Side-chain changes in a minibinder against a Uma2 family endonuclease

A surface that mixes hydrophobic and charged side chains asks two things of a binder: cover the greasy groups, and repay any polar group that loses its water. That was the problem posed by this bacterial Uma2 family endonuclease. Every structure and binding outcome here came from computed models of the interface, and none was measured.

Target sequence: MTATTQLAPQPEVAPRAFGLPFTLIDPEKQLEWVNGHAEVKEMAGARHSRIGVKLSARLDTFVEEHHLGAVYGPDATFTIGPRERIPDVSFVTAARIPPEGDPIGPWKIAPDLAVEIVSPNDLIEEVETKIREYFAAGVQQVWLVSPQLQTVSIYDALTKVTILQAGDELTSPALLPGFRCPVAALFQPIARN

Starting minibinder, 91 residues: MIKGYDFPDEGFKIVLEGLEKEFPETDFSEIILFKSEKYPNVYAIYSPKDKTLFIKDLKKDENAFSGIFKVIEQLLEVLLELGAKEVYILY

Modelled complex:
Amino acid sequence: MTATTQLAPQPEVAPRAFGLPFTLIDPEKQLEWVNGHAEVKEMAGARHSRIGVKLSARLDTFVEEHHLGAVYGPDATFTIGPRERIPDVSFVTAARIPPEGDPIGPWKIAPDLAVEIVSPNDLIEEVETKIREYFAAGVQQVWLVSPQLQTVSIYDALTKVTILQAGDELTSPALLPGFRCPVAALFQPIARN
Amino acid sequence: MIKGYDFPDEGFKIVLEGLEKEFPETDFSEIILFKSEKYPNVYAIYSPKDKTLFIKDLKKDENAFSGIFKVIEQLLEVLLELGAKEVYILY
């Protein structure tokens, strides 16, 4: 949290839209991550993996049926400016795939869609950097999936974010015309009995 | 000019005046202001009617870390409770 007044657990909303000058002091969290770490741990948890599989399966089925391009999982490497990145899920439009098909090795281009499934251990500054780099490299849309909040945030540009929650439907008309995925479906618990 | 809101910080007035020009179809008659002490140049203004957050860092030092994403992270649960649908990040 920033240096604002405490906003948890039940933030109050002024009825007349006049300011809520809450101050929350969180002295440890951000400084440690900003100053100390060149690497974020890359351990994919089982829950993150399962969400990625659910999304990839829905995307892949749709993309193949409609001949829109190719969907990749969490081990496809793409060139993103001066570095390489491995989105949790990615999509490349058919028009950008050469006639001989996708490469055996890393893609030398950025994907059209990059999806990141965030965890509580991710540094927010690193997430911001990824999104900036994706757009600078020509990625058209970034999806930020939060298992903790059960949301999907769609970045159409660095400056524009749409927030989807349970009850909303994930769509991407420009990249994936006709694709629909209930947000709640990504976060469903494992069925028992 | 907007109504005579009693702003706790001059930066809110500056940001809101810019927002009224850039987003003329947005209703700014009722707004909620969020202020960060740790990121004093980050200003967040929410319109409940349009379910939209506008957030800006007035410093705009291109070589300095912006606290915008950090402030959004801290506000996200509140924004979800308020029913927010969109965020405009104004660099």

Each round mutated the incumbent, meaning the best design so far. Residues belong to the binder unless assigned to the target.

Round 1 made p.Ser36Leu in a loop. The starting design could not be placed reliably on the target, so the serine had no assignable contacts. Relative to the incumbent, the mutation gave a poorer predicted binder and was dropped. Placement remained uncertain, leaving no structural explanation.

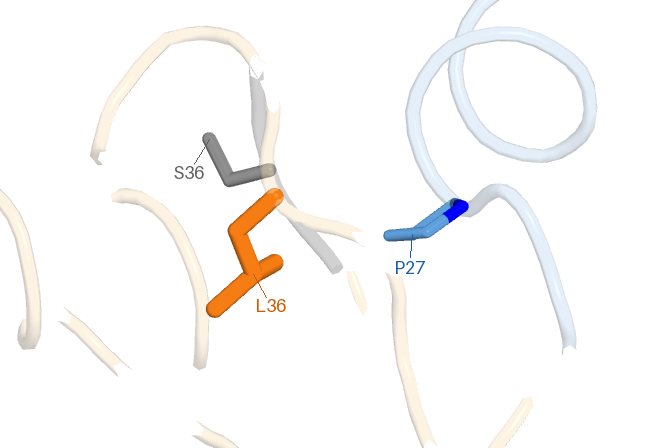
The p.Ser36Leu site near target Pro27, with the old binder laid onto the new pose, the old side chain gray, the new one orange and the target blue. Only one of the repeated predictions is pictured each time, with dashes for its possible hydrogen bonds; the text goes by what most predictions agree on, which may be fewer bonds.

Round 2 neutralized a loop aspartate, also without known partners, through p.Asp6Asn. Following this change, the target was predicted to be bound worse. No dependable pose emerged to show why.

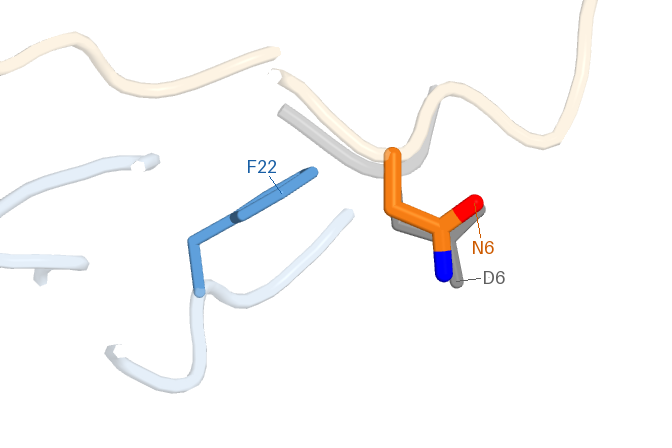
The p.Asp6Asn site with target Phe22.

Round 3 trimmed a loop lysine of unknown contacts with p.Lys38Ala. The variant was expected to fall short of the incumbent. Its pose was again unresolved, and the starting design stayed.

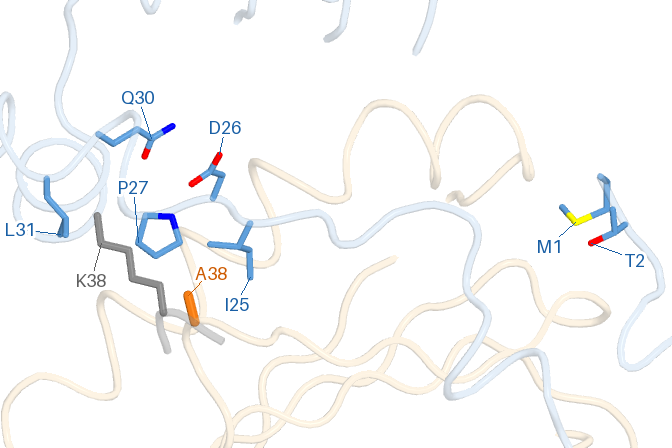
The p.Lys38Ala site with target residues including Ile25, Asp26 and Pro27.

Round 4 combined p.Gly67Asn and p.Leu75Ile in helix 2, where contacts were likewise undefined. The pair made a far better predicted binder and was carried forward. Neither new residue touched the target steadily. Replacing a flexible glycine may have steadied the helix, but the two mutations were not tested apart.

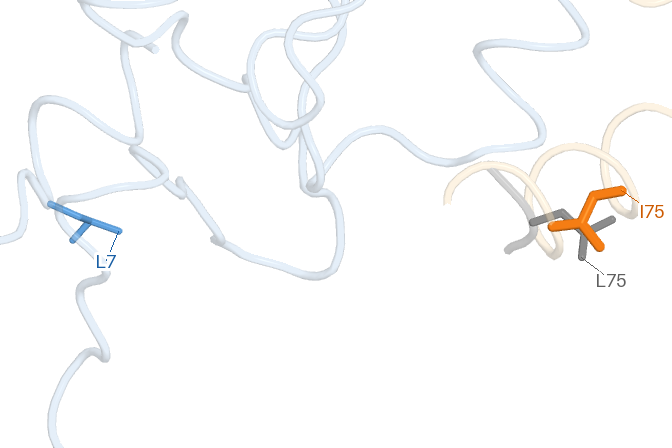
The p.Leu75Ile site with target Leu7.

Round 5 made p.Ile72Leu in helix 2, where the isoleucine had no regular target partner. The target was predicted to be bound better, and this variant became the incumbent. The pose shifted, and Leu72 just grazed target Tyr155. So light a contact explained little, although leucine, lacking a beta branch, may have suited the helix better.

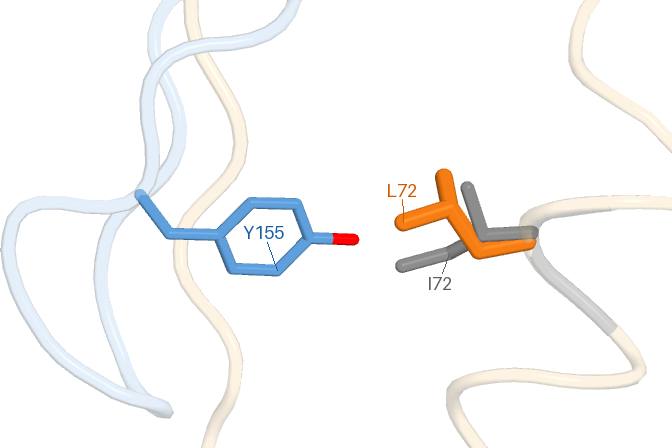
The p.Ile72Leu site with target Tyr155.

Round 6 paired p.Leu16Phe in helix 1 with p.Phe28Leu in a loop, neither position being in steady contact. The variant was expected to fall far short of the incumbent and was discarded. The new residues also stayed off the target, although Tyr91 met target Leu158 in a shifted pose. Redistributing hydrophobic bulk may have disturbed the binder's own packing.

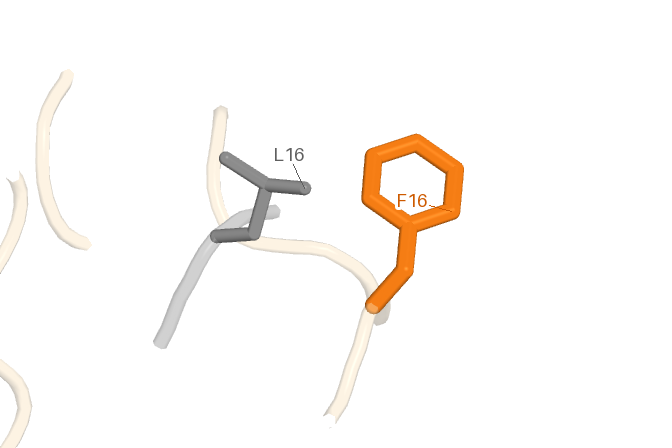
The p.Leu16Phe site, with no target residue close enough to draw.

Round 7 applied p.Glu81Ala to a helix 2 glutamate with no lasting target contact. The result was a poorer predicted binder. Ala81 found no partner either, while the pose moved and Ile89 lost its packing against target Leu158, suggesting an indirect cost. The glutamate stayed.

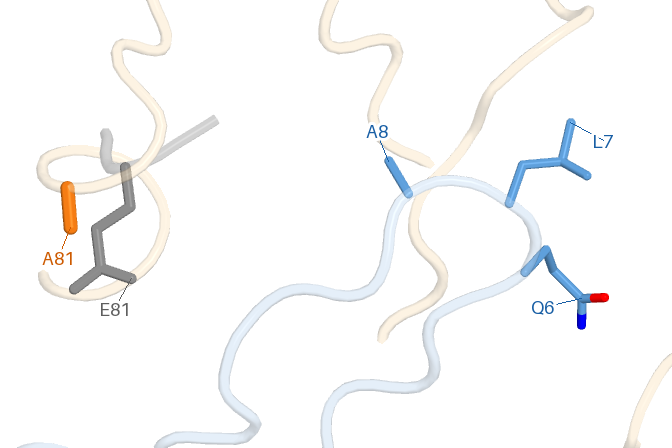
The p.Glu81Ala site with target Gln6, Leu7 and Ala8.

Round 8 introduced p.Ile2Met in a loop and p.Lys13Met in helix 1, replacing residues that did not consistently reach the target. Binding was predicted to be worse, and both were dropped. The pose shifted, but neither methionine made a steady contact that could explain the decline.

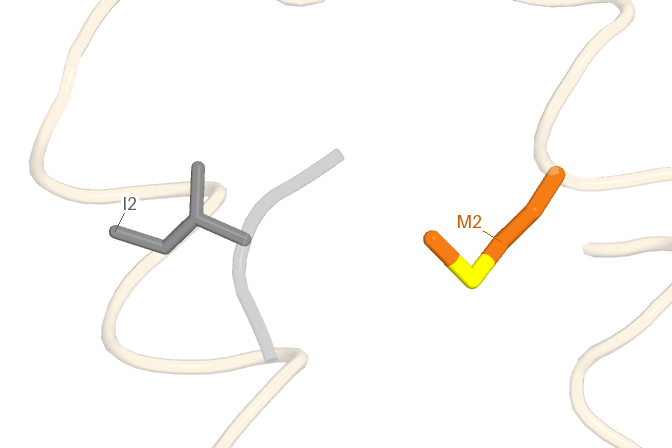
The p.Ile2Met site, with no target residue within drawing range.

Round 9 made p.Phe65Tyr in helix 2, where the phenylalanine lay against target Glu128, Arg132 and Leu158. The variant was expected to surpass the incumbent and replaced it. Tyr65 kept that packing and added a hydrogen bond to the backbone of target Leu158. The hydroxyl probably helped by supplying a polar anchor without sacrificing the ring. As the pose adjusted, Tyr91 gained target Thr159 and Ile89 left target Leu158.

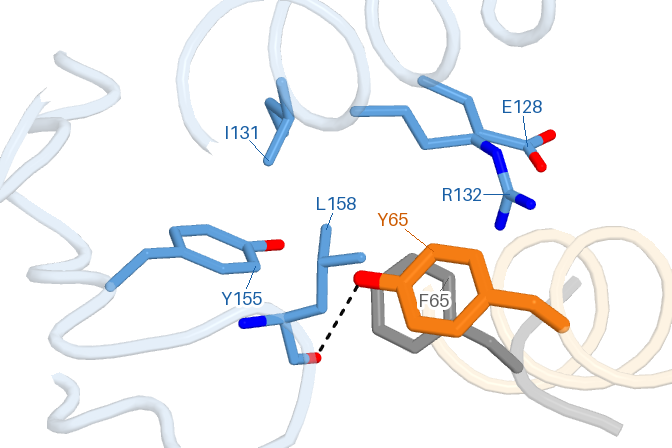
The p.Phe65Tyr site with target Glu128, Ile131, Arg132, Tyr155 and Leu158.

Round 10 tried p.Asp9Met at a loop position without a steady partner. It made a poorer predicted binder and was rejected. Met9 gained no contact, but in the shifted pose Ile31 lost backbone hydrogen bonds to target Pro21 and Thr23, and Ile32 came off target Ile25. The aspartate may have supported a loop shape that allowed those contacts.

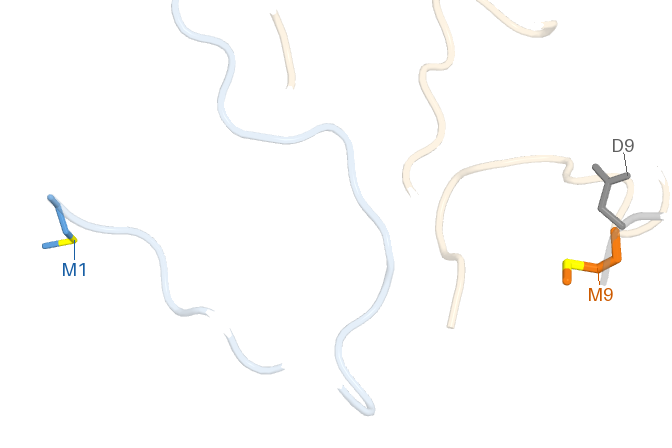
The p.Asp9Met site with target Met1.

Round 11 combined p.Lys3Arg, at a loop residue with no stable contact, and p.Gln74Tyr, at a helix 2 residue resting on target Leu31. The target was predicted to be bound about as well as before, so the incumbent stayed. In a different pose, Arg3 brushed target Thr4 and Thr5, and Tyr74 brushed target Arg16. Such glancing contacts presumably offered no net gain.

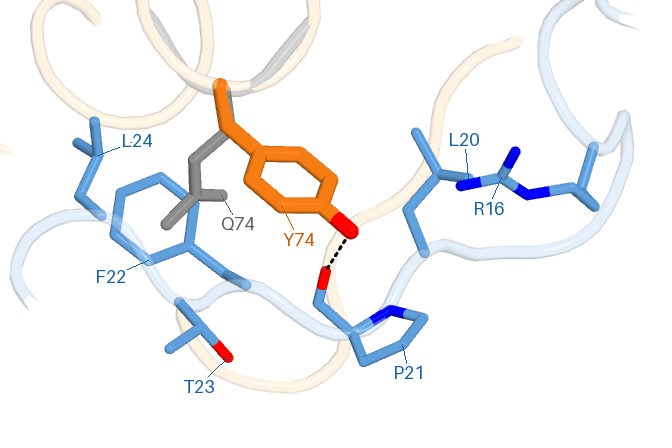
The p.Gln74Tyr site with target Arg16 and Leu20 through Leu24.

Round 12 made p.Ser66Glu and p.Phe69Leu in helix 2. Ser66 had hydrogen-bonded to target Glu128 through both backbone and side chain, and Phe69 had covered target Ile124, Glu128 and Ile131. The variant was expected to fall far short of the incumbent and was discarded. Glu66 pressed against target Glu125, bringing its negative charge near that acid and target Glu128, while Leu69 kept the ring's other contacts but missed target Ile131. The pose shifted, bringing Lys70 onto target Ile124 but parting Ile31 from target Phe22 and Thr23, and Ile32 from target Ile25. Repulsion and reduced hydrophobic cover were both plausible costs, and could not be separated.

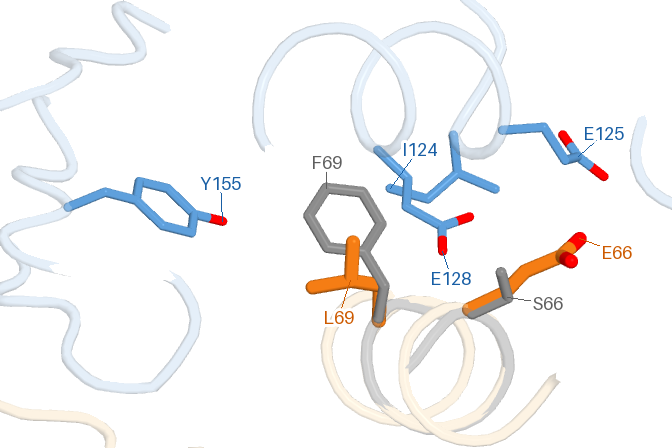
The p.Ser66Glu and p.Phe69Leu sites with target Ile124, Glu125, Glu128 and Tyr155.

Round 13 brought p.Glu73His and p.Ile75Met to helix 2. Glu73 had leaned on target Ile124, whereas Ile75 had no steady contact. The pair made a better predicted binder and became the incumbent. His73 stayed on target Ile124, and Met75 remained unengaged. With a shift in pose, Phe69 also reached target Val127 and Tyr155, while Gln74 left target Leu31. Removing a carboxylate beside a hydrophobic residue on an acidic helix could have helped, though the methionine might also have contributed through internal packing.

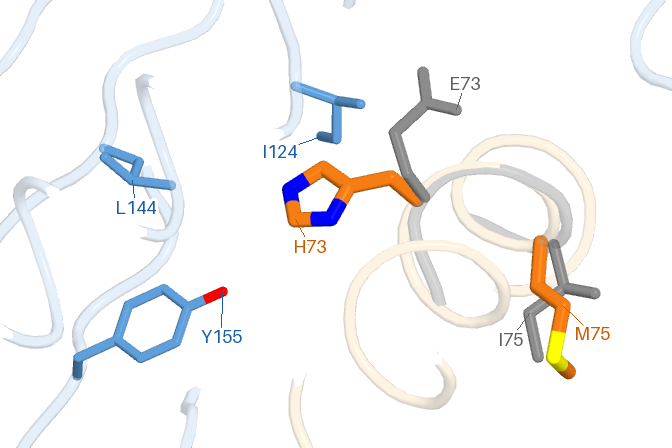
The p.Glu73His and p.Ile75Met sites with target Ile124, Leu144 and Tyr155.

Round 14 changed two loop residues lacking regular contacts, through p.Tyr5Val and p.Ser36Pro. The target was predicted to be bound about equally well, and neither was kept. Pro36 settled against target Pro27 in a shifted pose, while Val5 found no partner. The added contact was apparently worth little, or was offset elsewhere.

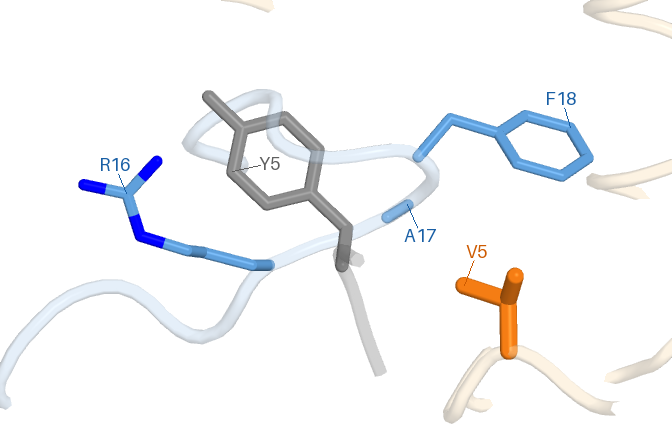
The p.Tyr5Val site with target Arg16, Ala17 and Phe18.

Round 15 made p.Ala84Ser at a loop alanine that only skimmed target Ile163. The variant was expected to fall far below the incumbent and was dropped. It could no longer be placed with confidence. The faint original contact did not explain so large a loss; perhaps the hydroxyl unsettled the loop leading into strand 4.

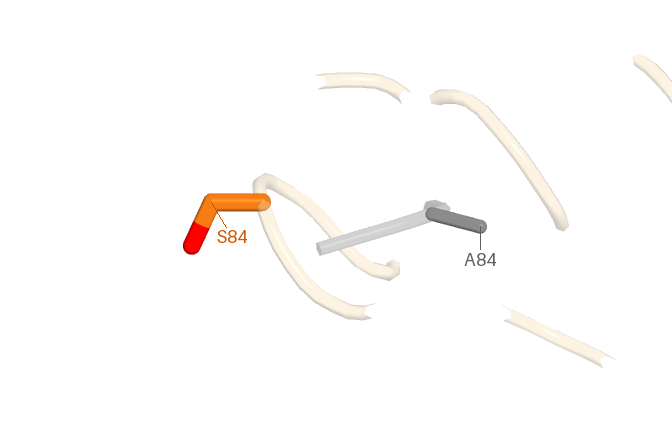
The p.Ala84Ser variant laid onto the earlier pose, with no target residue near enough to draw.

Round 16 put p.Ile32Lys into strand 1, where the isoleucine by then had no steady target contact. This made a far poorer predicted binder and was rejected. No reliable pose remained. A charge in place of a strand-favoring hydrophobic residue may have compromised the binder's fold.

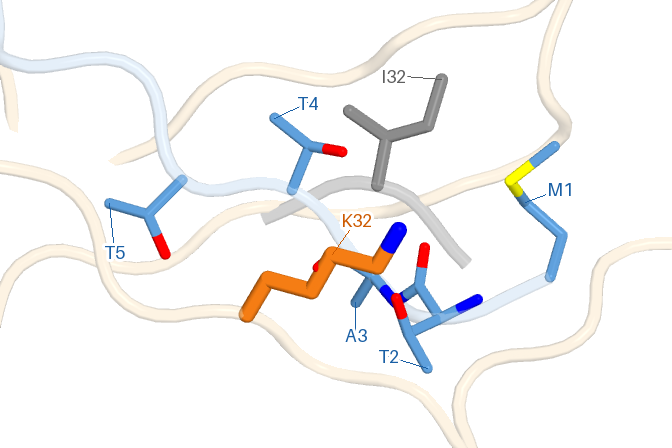
The p.Ile32Lys variant laid onto the earlier pose, with target Met1 through Thr5.

Round 17 combined p.Ser66Tyr and p.Gln74Met in helix 2. Ser66 had hydrogen-bonded to target Glu128, and Gln74 had no consistent partner. The target was predicted to be bound worse, so the incumbent stood. Tyr66 lay against target Glu125 and Glu128 without that hydrogen bond, and Met74 stayed unengaged. The shifted pose also cost Lys70 its packing against target Glu125 and Leu80 its backbone hydrogen bond to target Gln165. As in round 12, a larger residue seemed a poor substitute for Ser66, though neither round isolated it.

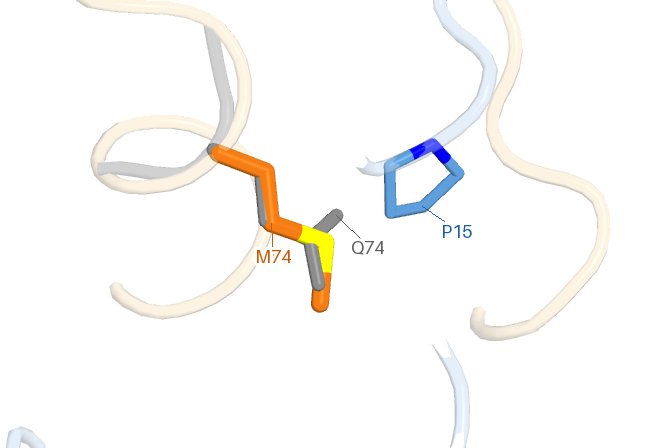
The p.Gln74Met site with target Pro15.

Round 18 made p.Lys85Val in a loop and p.Tyr88Gln in strand 4. Lys85 had formed a salt bridge with target Asp168 and paired backbones with target Ile163, while Tyr88 had rested on target Lys160. The variant was expected to fall short of the incumbent and was not kept. Val85 preserved the backbone bond but lost the salt bridge, and Gln88 only grazed target Thr159 and Lys160. As the pose moved, Glu86 also lost its packing and salt bridge with target Lys160. Backbone pairing probably needed this side-chain support.

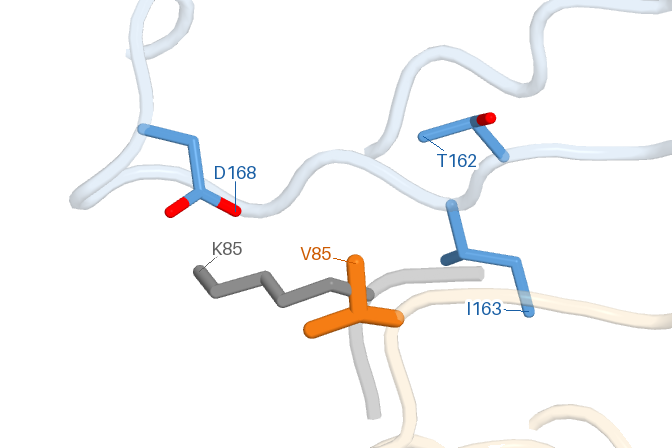
The p.Lys85Val site with target Thr162, Ile163 and Asp168.

The best design overall came from round 13, carrying p.Phe65Tyr, p.Gly67Asn, p.Ile72Leu, p.Glu73His and p.Leu75Met relative to the start. It was predicted to bind far better than the starting design, with a confidently modelled interface.

Final sequence: MIKGYDFPDEGFKIVLEGLEKEFPETDFSEIILFKSEKYPNVYAIYSPKDKTLFIKDLKKDENAYSNIFKVLHQMLEVLLELGAKEVYILY

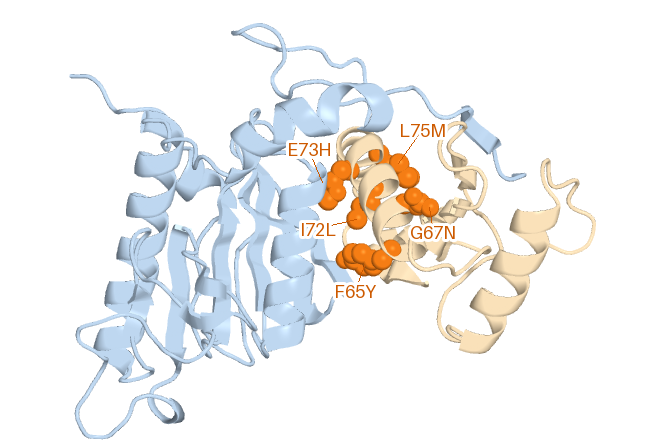
The whole final complex, with the target pale blue, the binder pale orange and side chains that differ from the start as orange spheres.

The predictions favored a binder that met this target with a helix and a strand. On helix 2, they favored tyrosine at 65, packing against target Glu128 and Arg132 and bonding to the backbone of target Leu158. Position 66 appeared to suit a small hydrogen-bond donor for target Glu128, and position 69 an aromatic ring spanning target Ile124, Val127, Ile131 and Tyr155. Lys70 supplied a positive charge for target Glu125, His73 covered target Ile124, and Leu76, Glu77 and Leu80 gathered around target Leu149.

Along strand 4 and its approach, the backbones of Lys85, Val87 and Ile89 paired with target Ile163, Val161 and Thr159, respectively. The favored arrangement supported them with a positive side chain at 85 for target Asp168, and an acid at 86 and an aromatic ring at 88 for target Lys160. The predictions disfavored variants that put acid or bulk at 66, shrank 69 or stripped that support, although each of these changes came with a second mutation. They also argued against lysine at 32 and serine at 84, where nonpolar residues mattered despite making little direct contact.